Our target is a SiaC family regulatory phosphoprotein domain-containing protein from Cytophagales, with this sequence: MTAMLNSNQLNQMSNTHWPYTEHSPMVVYNDNLKKLKITGTSFINEADVFYQPYIDSIYQKLSDKEVITIEFHLTSFGPKTAKVFFKLFDNLKFFKMRNRSSKIIWKYNQGDEAIMEMGYAFSELFDLDFIIEAN

And here is the 79-residue minibinder we started from: LSRRKLTIEERIFVLGNNTVTMAYKRDKEAGRKFLKDILKDFPPETRKRFLAFRKEQRKRRREANGGEDEEEEEEEELE

The site had a helical side and a loop side. On the helical side, target F86, M118, A121 and F122 formed a hydrophobic patch bordered by the acidic E113, E117 and E124. On the other, target loops presented W18, P19, Y20 and F43. The binder's first helix spanned the two sides, its second lay against target W18, P19 and P79, and its third offered arginines to the acidic border.

Every structure here was computed, and every outcome came from comparing predicted interfaces, with nothing measured. Each mutant was built on the best design so far, which I'll call the reference, and all swaps were in the binder.

We begin with I8F and R26E, which rendered the binder far less potent in its predicted binding. Both sat in the first helix. I8 had only grazed target L125, whereas R26 had rested on target Y20 and F43 and hydrogen-bonded to the backbone of T21. The mutant could not be placed reliably on the target. I would suspect the charge reversal, though the two swaps weren't separated.

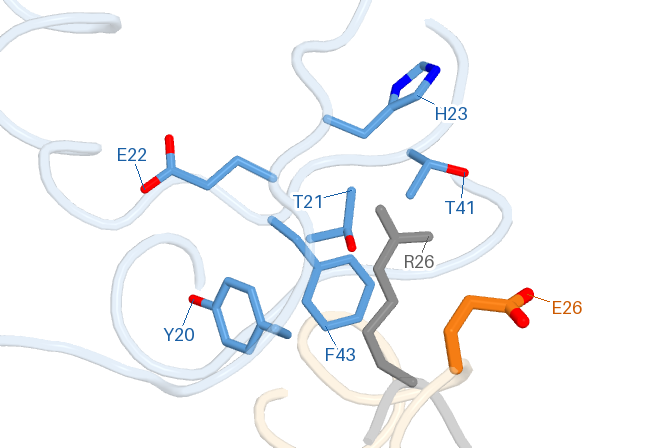
R26E is laid onto the earlier pose near target Y20, T21 and F43, with the old side chain gray, the new one orange and target residues blue. Each close-up shows one of several predicted models, with close polar atoms joined by dashes; the text goes by what most predictions agree on, which may be fewer bonds.

Versus the reference, the mutant with R11L and F34M was predicted to bind far worse. R11, in the first helix, had made a salt bridge and a backbone hydrogen bond with target E124, and a leucine side chain can make neither. F34, in the second helix, had set its ring against target W18 and P79. No dependable pose emerged, and either loss could have been responsible.

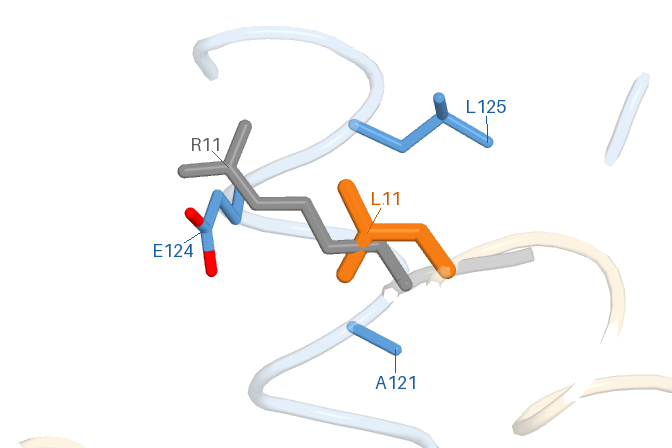
Here is R11L beside target A121, E124 and L125.

Next came R26L with I38R, and predicted binding was about preserved. Leucine kept the contact with target F43 but gave up Y20 and the hydrogen bond to T21. Position 38, in the second helix, had no lasting contact before or after. Binder D27 left target P19 and Y20, while binder V14 gained target M118, so repacking may have offset the losses. Arginine was apparently not essential at 26, but with no gain, the starting design remained the reference.

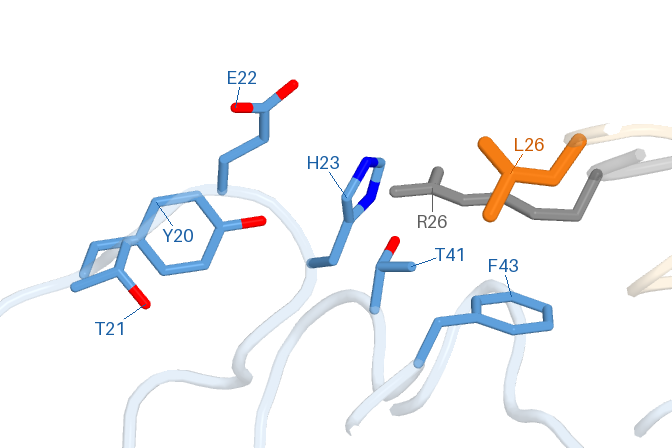
R26L is shown with target Y20, T21 and F43.

R26E and I38K together made what was likely a far poorer binder than the reference, by prediction. There was no trustworthy pose to inspect. But position 38 had no steady hold on the target and had just accepted a positive charge, which points toward the glutamate. Perhaps an acid was unwelcome against target Y20 and F43, with the target's own E22 nearby.

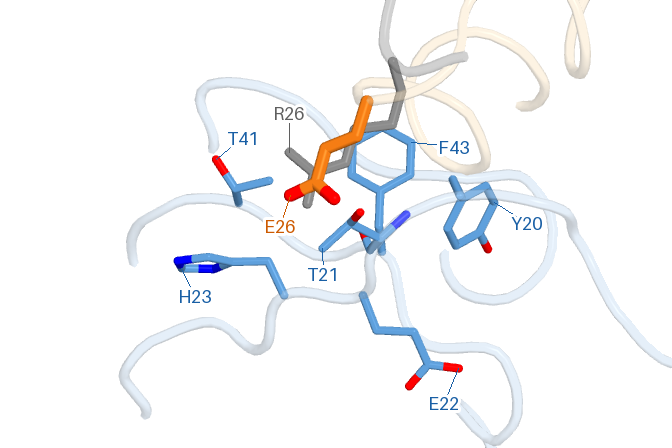
R26E is overlaid on the earlier pose, among target Y20, E22 and F43.

Binding was then modelled for R26S with A30S, which hurt it badly. A30, early in the second helix, had nestled against target P19 and Y20, next to where R26 lay. The mutant found no convincing placement. Serine is too short to reach as arginine does, and more polar than alanine, so the pair plausibly removed nonpolar packing from the loop side.

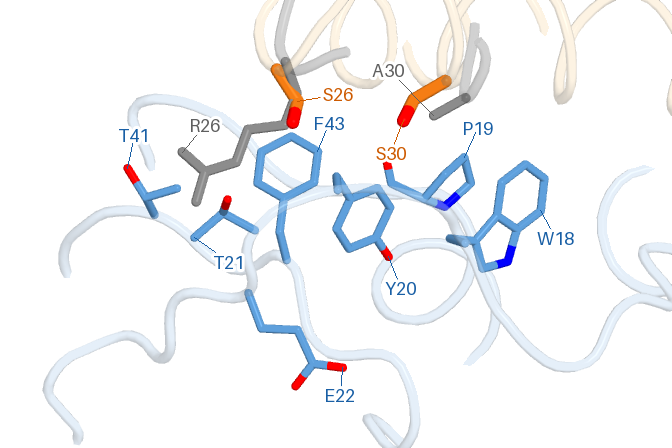
R26S and A30S are laid onto the earlier pose beside target P19, Y20 and F43.

With R26E and K33R swapped in, the design ended up a much weaker binder in the prediction. This time we had contacts to read. E26 still lay against target Y20 and F43, but hydrogen-bonded to H23 instead of the T21 backbone. R33, in the second helix, kept target W18 and added P19, while binder D27 and A30 both lost P19. Glutamate at 26 had now fared badly with three different partners, making it the likely cause.

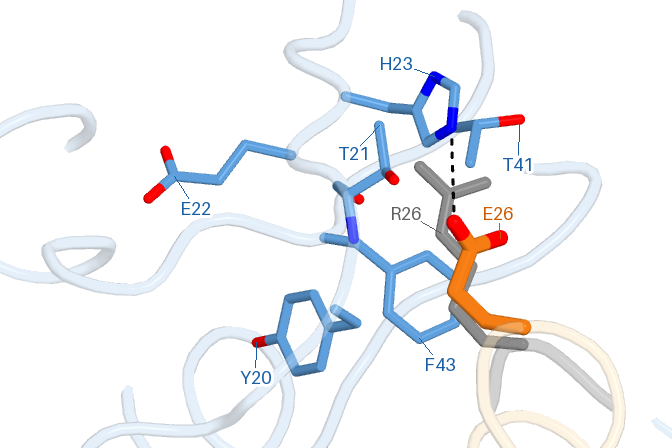
Here R26E appears with target Y20, T21, H23 and F43.

R11M with R26K rendered the binder less potent in its computed binding, though the drop was less severe. The pose was different. M11 sat on target F86, M118, A121 and F122, away from the E124 that arginine had paired with, and K26 only brushed target P19 and Y20. My reading is that an oily residue at 11 may have drawn the helix out of position.

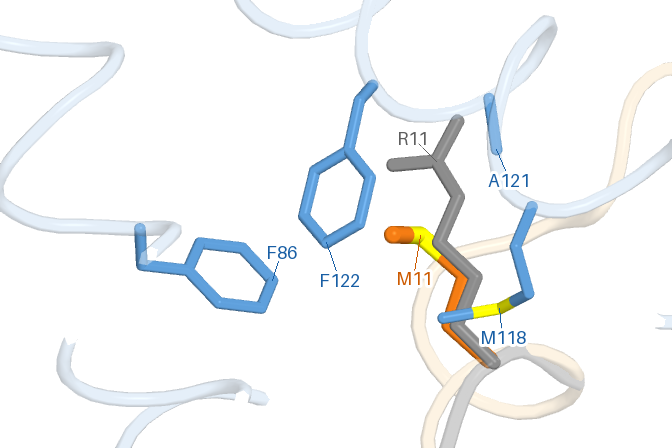
R11M is shown by target F86, M118, A121 and F122, with the old binder laid onto the new pose.

Compared with the reference, D27I plus F34M was expected to bind far worse. D27, in the loop between the first two helices, had touched target P19 and Y20, and F34 had leaned on target W18 and P79. The new pose was uncertain. Flexible methionine may be a poor substitute for a flat ring, but on both occasions it came with another interface swap.

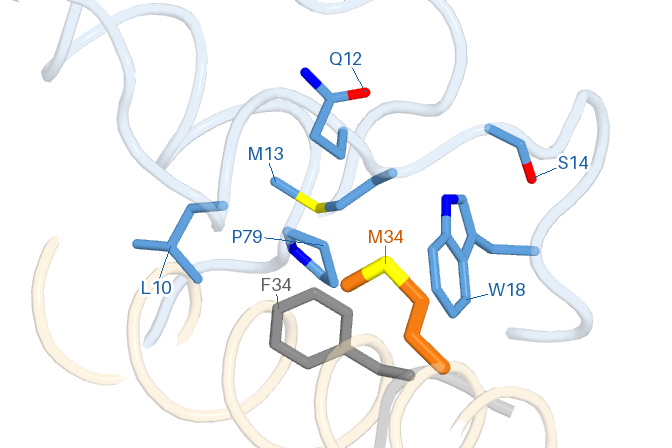
F34M is overlaid on the earlier pose near target W18 and P79.

The next mutant carried E29Y and F42E, and its predicted binding was greatly diminished. E29, in the second helix, had touched target P19; tyrosine found no steady partner. Loop position 42 had none either way. Elsewhere, binder R26 traded target Y20 for H23, binder A30 lost target P19, and binder F34 lost target W18. F42 might have supported the binder's own fold, but these contacts can't establish that.

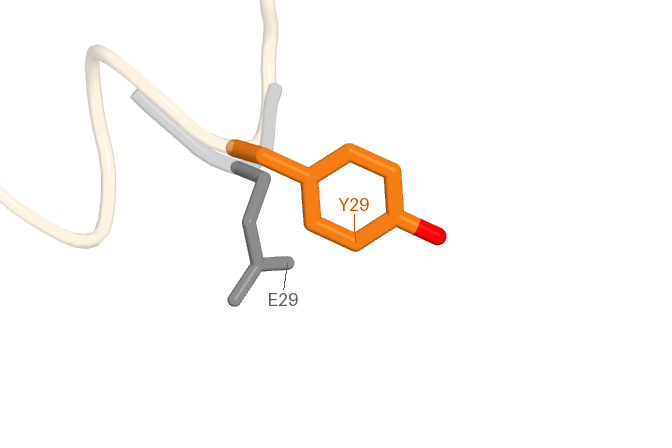
E29Y is shown with the old binder laid onto the new pose and no target residue close enough to draw.

L15Q and D41W gave what the prediction judged a far poorer binder than the reference. L15, in the first helix, had sat in the hydrophobic patch of target F86, M118, A121 and F122, while D41, in the second, had no regular contact. No reliable complex resulted. Burying a polar amide without hydrogen-bond partners is costly, so glutamine is the more natural suspect.

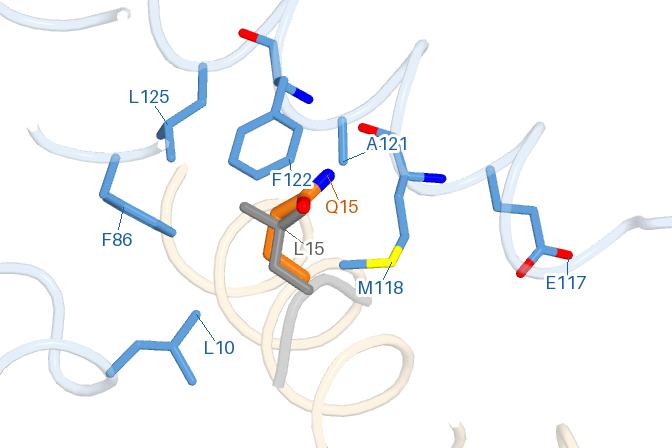
L15Q is laid onto the earlier pose among target F86, M118, A121 and F122.

Binding was evaluated for M22V with R61L, which hurt it severely in the prediction. M22 had reached from the first helix to target S76, F77 and M118, and R61, in the third helix, had formed a salt bridge with target E117. The mutant's position was unresolved. Valine lacks the reach and leucine lacks the charge, and either could have mattered.

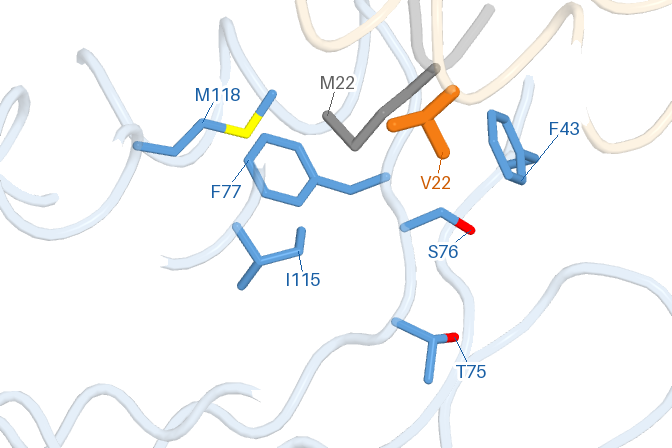
Here is M22V with target S76, F77 and M118.

With R11K and F34Y swapped in, the design ended up a stronger predicted binder. K11 kept the salt bridge to target E124 and the contact with L125, losing the backbone hydrogen bond but adding A121. Y34 stayed on target P79 and met K80 in place of W18. Along the first helix, binder T19 gained target F77 and M118, while binder R26 lost target Y20, among other adjustments. Both swaps conserved the chemistry, a positive charge and an aromatic ring, and perhaps refined the fit. Neither can take the credit alone, and both went forward in the new reference.

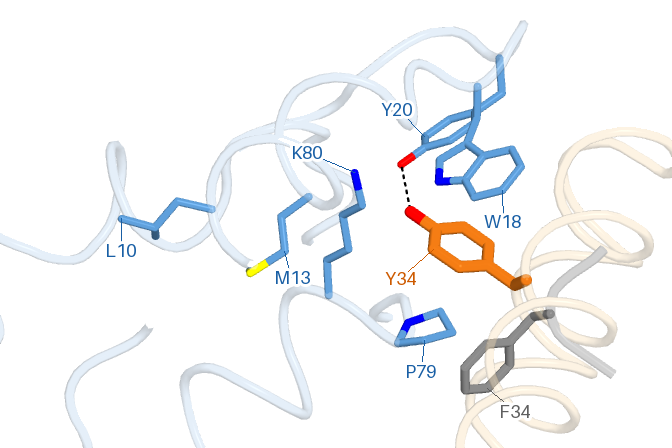
F34Y appears beside target W18, P79 and K80.

On that background, R4M and Y34P rendered the binder far less potent in its modelled binding. R4, in the opening loop, had no persistent contact, whereas Y34 had rested on target P79 and K80. No credible pose remained. Proline both removes the aromatic ring and interrupts a helix's backbone hydrogen bonding, so it probably did the damage.

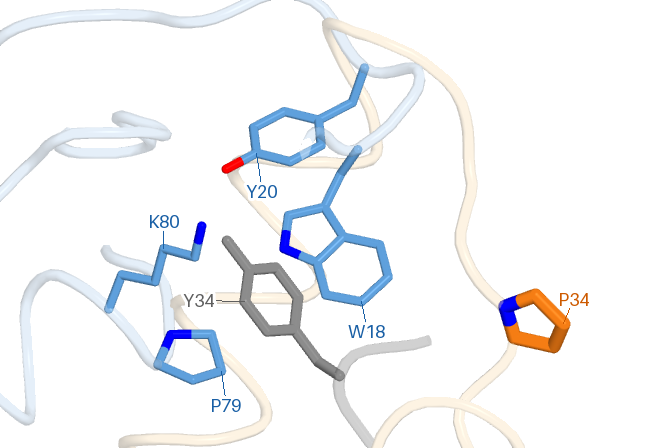
Y34P is overlaid on the earlier pose by target W18, P79 and K80.

Versus the reference, R3W with Y34Q was computed to bind far worse. R3, also in the opening loop, had merely skimmed target E124. Again the mutant could not be positioned with confidence. Glutamine suits a helix and can hydrogen-bond, so this result suggests that the ring itself mattered at 34, although the bulky tryptophan may have contributed.

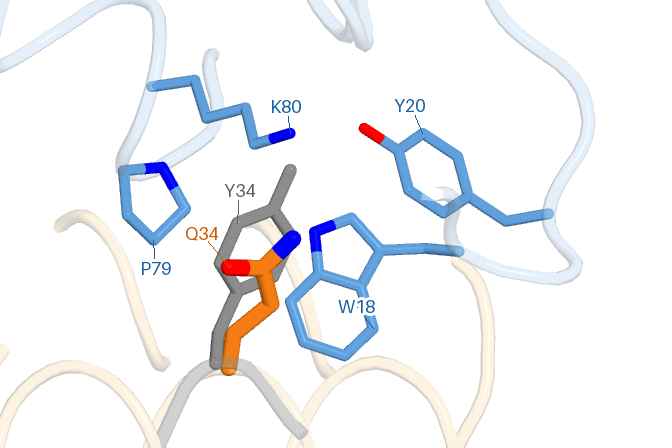
Y34Q is laid onto the earlier pose near target W18, P79 and K80.

Then came D27W with E29Q, and predicted binding was sharply diminished. In this reference, loop residue D27 had only light contact with target P19, and E29 had nothing steady. The mutant gave no reliable pose, and such sparse contacts don't explain the drop. One possibility is that the turn between the helices needed a small polar residue.

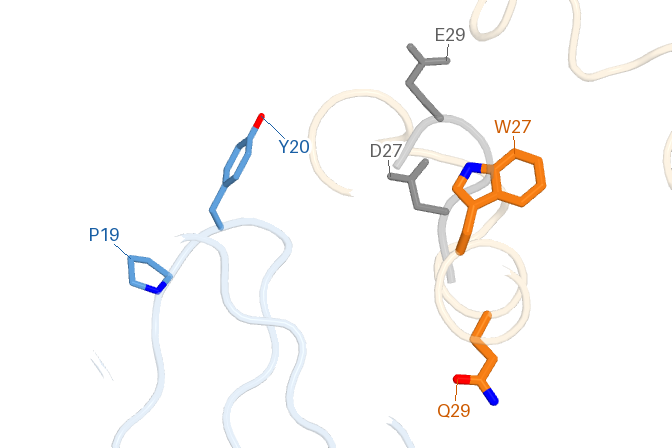
D27W and E29Q are shown with target P19 and Y20.

L15I and A23T, both in the first helix, made what was likely a better binder than the reference, by prediction. I15 held on to target F86, A121 and F122 but no longer touched M118. A23 had lain against target F43, and threonine met P79 instead. Binder V14 regained target A121 and binder M22 returned from target A114 to F77, while binder T19 left target F77 and M118. Isoleucine kept position 15 hydrophobic, unlike the earlier glutamine, and the two branched side chains may have seated the helix better. The pair was carried forward, and this mutant became the reference.

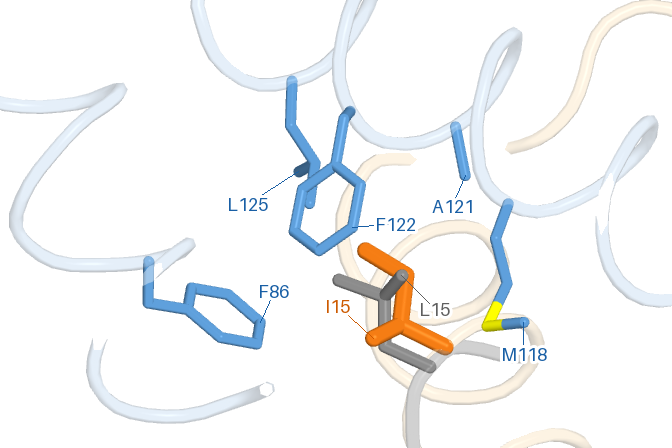
Here is L15I among target F86, M118, A121 and F122.

Binding was next computed for L35R with N65G, which hurt it greatly. Neither position, in the second and third helices respectively, had a steady target contact before or after. Yet the pose shifted: binder K11 lost target L125, binder T19 lost target G78, and binder A30 lost target P19. The effect was presumably indirect, since a charge in place of leucine can disturb packing between helices, and glycine can loosen a helix.

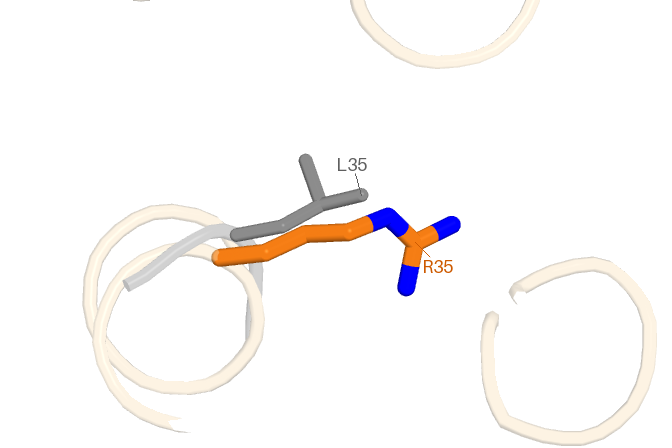
L35R is shown with no target residue near enough to be drawn.

Swapping in K11W and T23I left a far weaker binder in the prediction. K11 had paired with target E124 and lain along L125, and T23 had touched target P79. No well-defined pose came back. Like leucine and methionine before it, tryptophan removed the charge at 11, which is a plausible cause, though the larger isoleucine might also have crowded target P79.

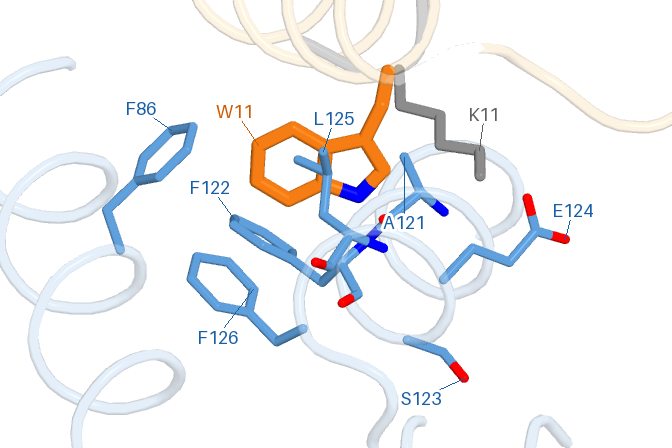
K11W is overlaid on the earlier pose beside target A121, E124 and L125.

K33Q with D37E rendered the binder neither clearly more nor less potent in its predicted binding. Both sat in the second helix. Glutamine, like lysine, hydrogen-bonded to the backbone of target H17 and lay against W18, and glutamate touched W18 just as aspartate had. These contacts seemed not to need a charge at 33 or an exact length at 37. The reference stayed as it was.

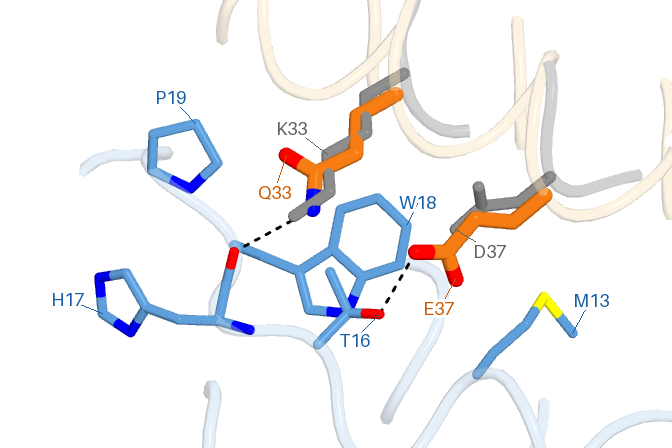
K33Q and D37E appear with target H17 and W18.

So the best design overall carried R11K, L15I, A23T and F34Y. It was predicted to bind better than the starting design, with a confidently modelled interface, and here is its sequence: LSRRKLTIEEKIFVIGNNTVTMTYKRDKEAGRKYLKDILKDFPPETRKRFLAFRKEQRKRRREANGGEDEEEEEEEELE

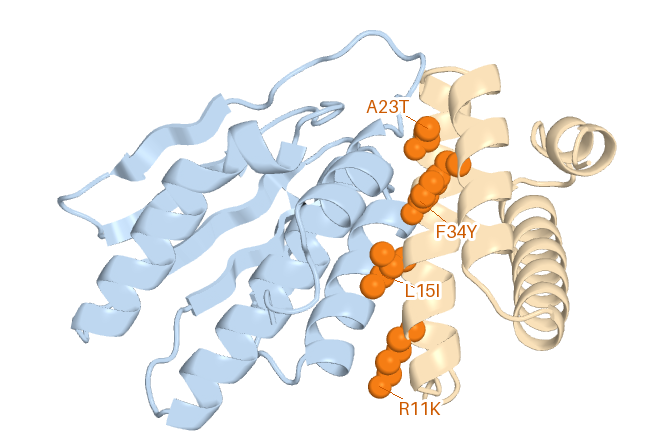
The whole final complex shows the target in pale blue and the binder in pale orange, with side chains that differ from the start as orange spheres.

What, then, does this target want from a binder? The swaps came in pairs, so these are inferences. On the helical side, the predictions favored a positive side chain at binder position 11 to pair with target E124, and a branched hydrophobic one at 15 against target F86, A121 and F122. The best design also kept the long M22 against target S76, F77 and M118, and had a small threonine at 23 against target P79. Binder N18, never varied, hydrogen-bonded to target E117 and the backbone of A114.

On the loop side, the predictions favored an aromatic ring at binder position 34, near target W18 and P79, and arginine at 26 against target Y20 and F43, with leucine tolerated. Binder D27 and A30 were best left in place against target P19 and Y20, while positions 33 and 37 accepted similar polar residues. They disfavored mutants that lost the charge at 11, made 15 polar, shortened 22, put an acid or serine at 26, or removed the aromatic ring at 34. And they argued for care with hydrophobic residues such as binder L35 and F42: neither held the target steadily, yet mutants that put a charge there were predicted to bind far worse.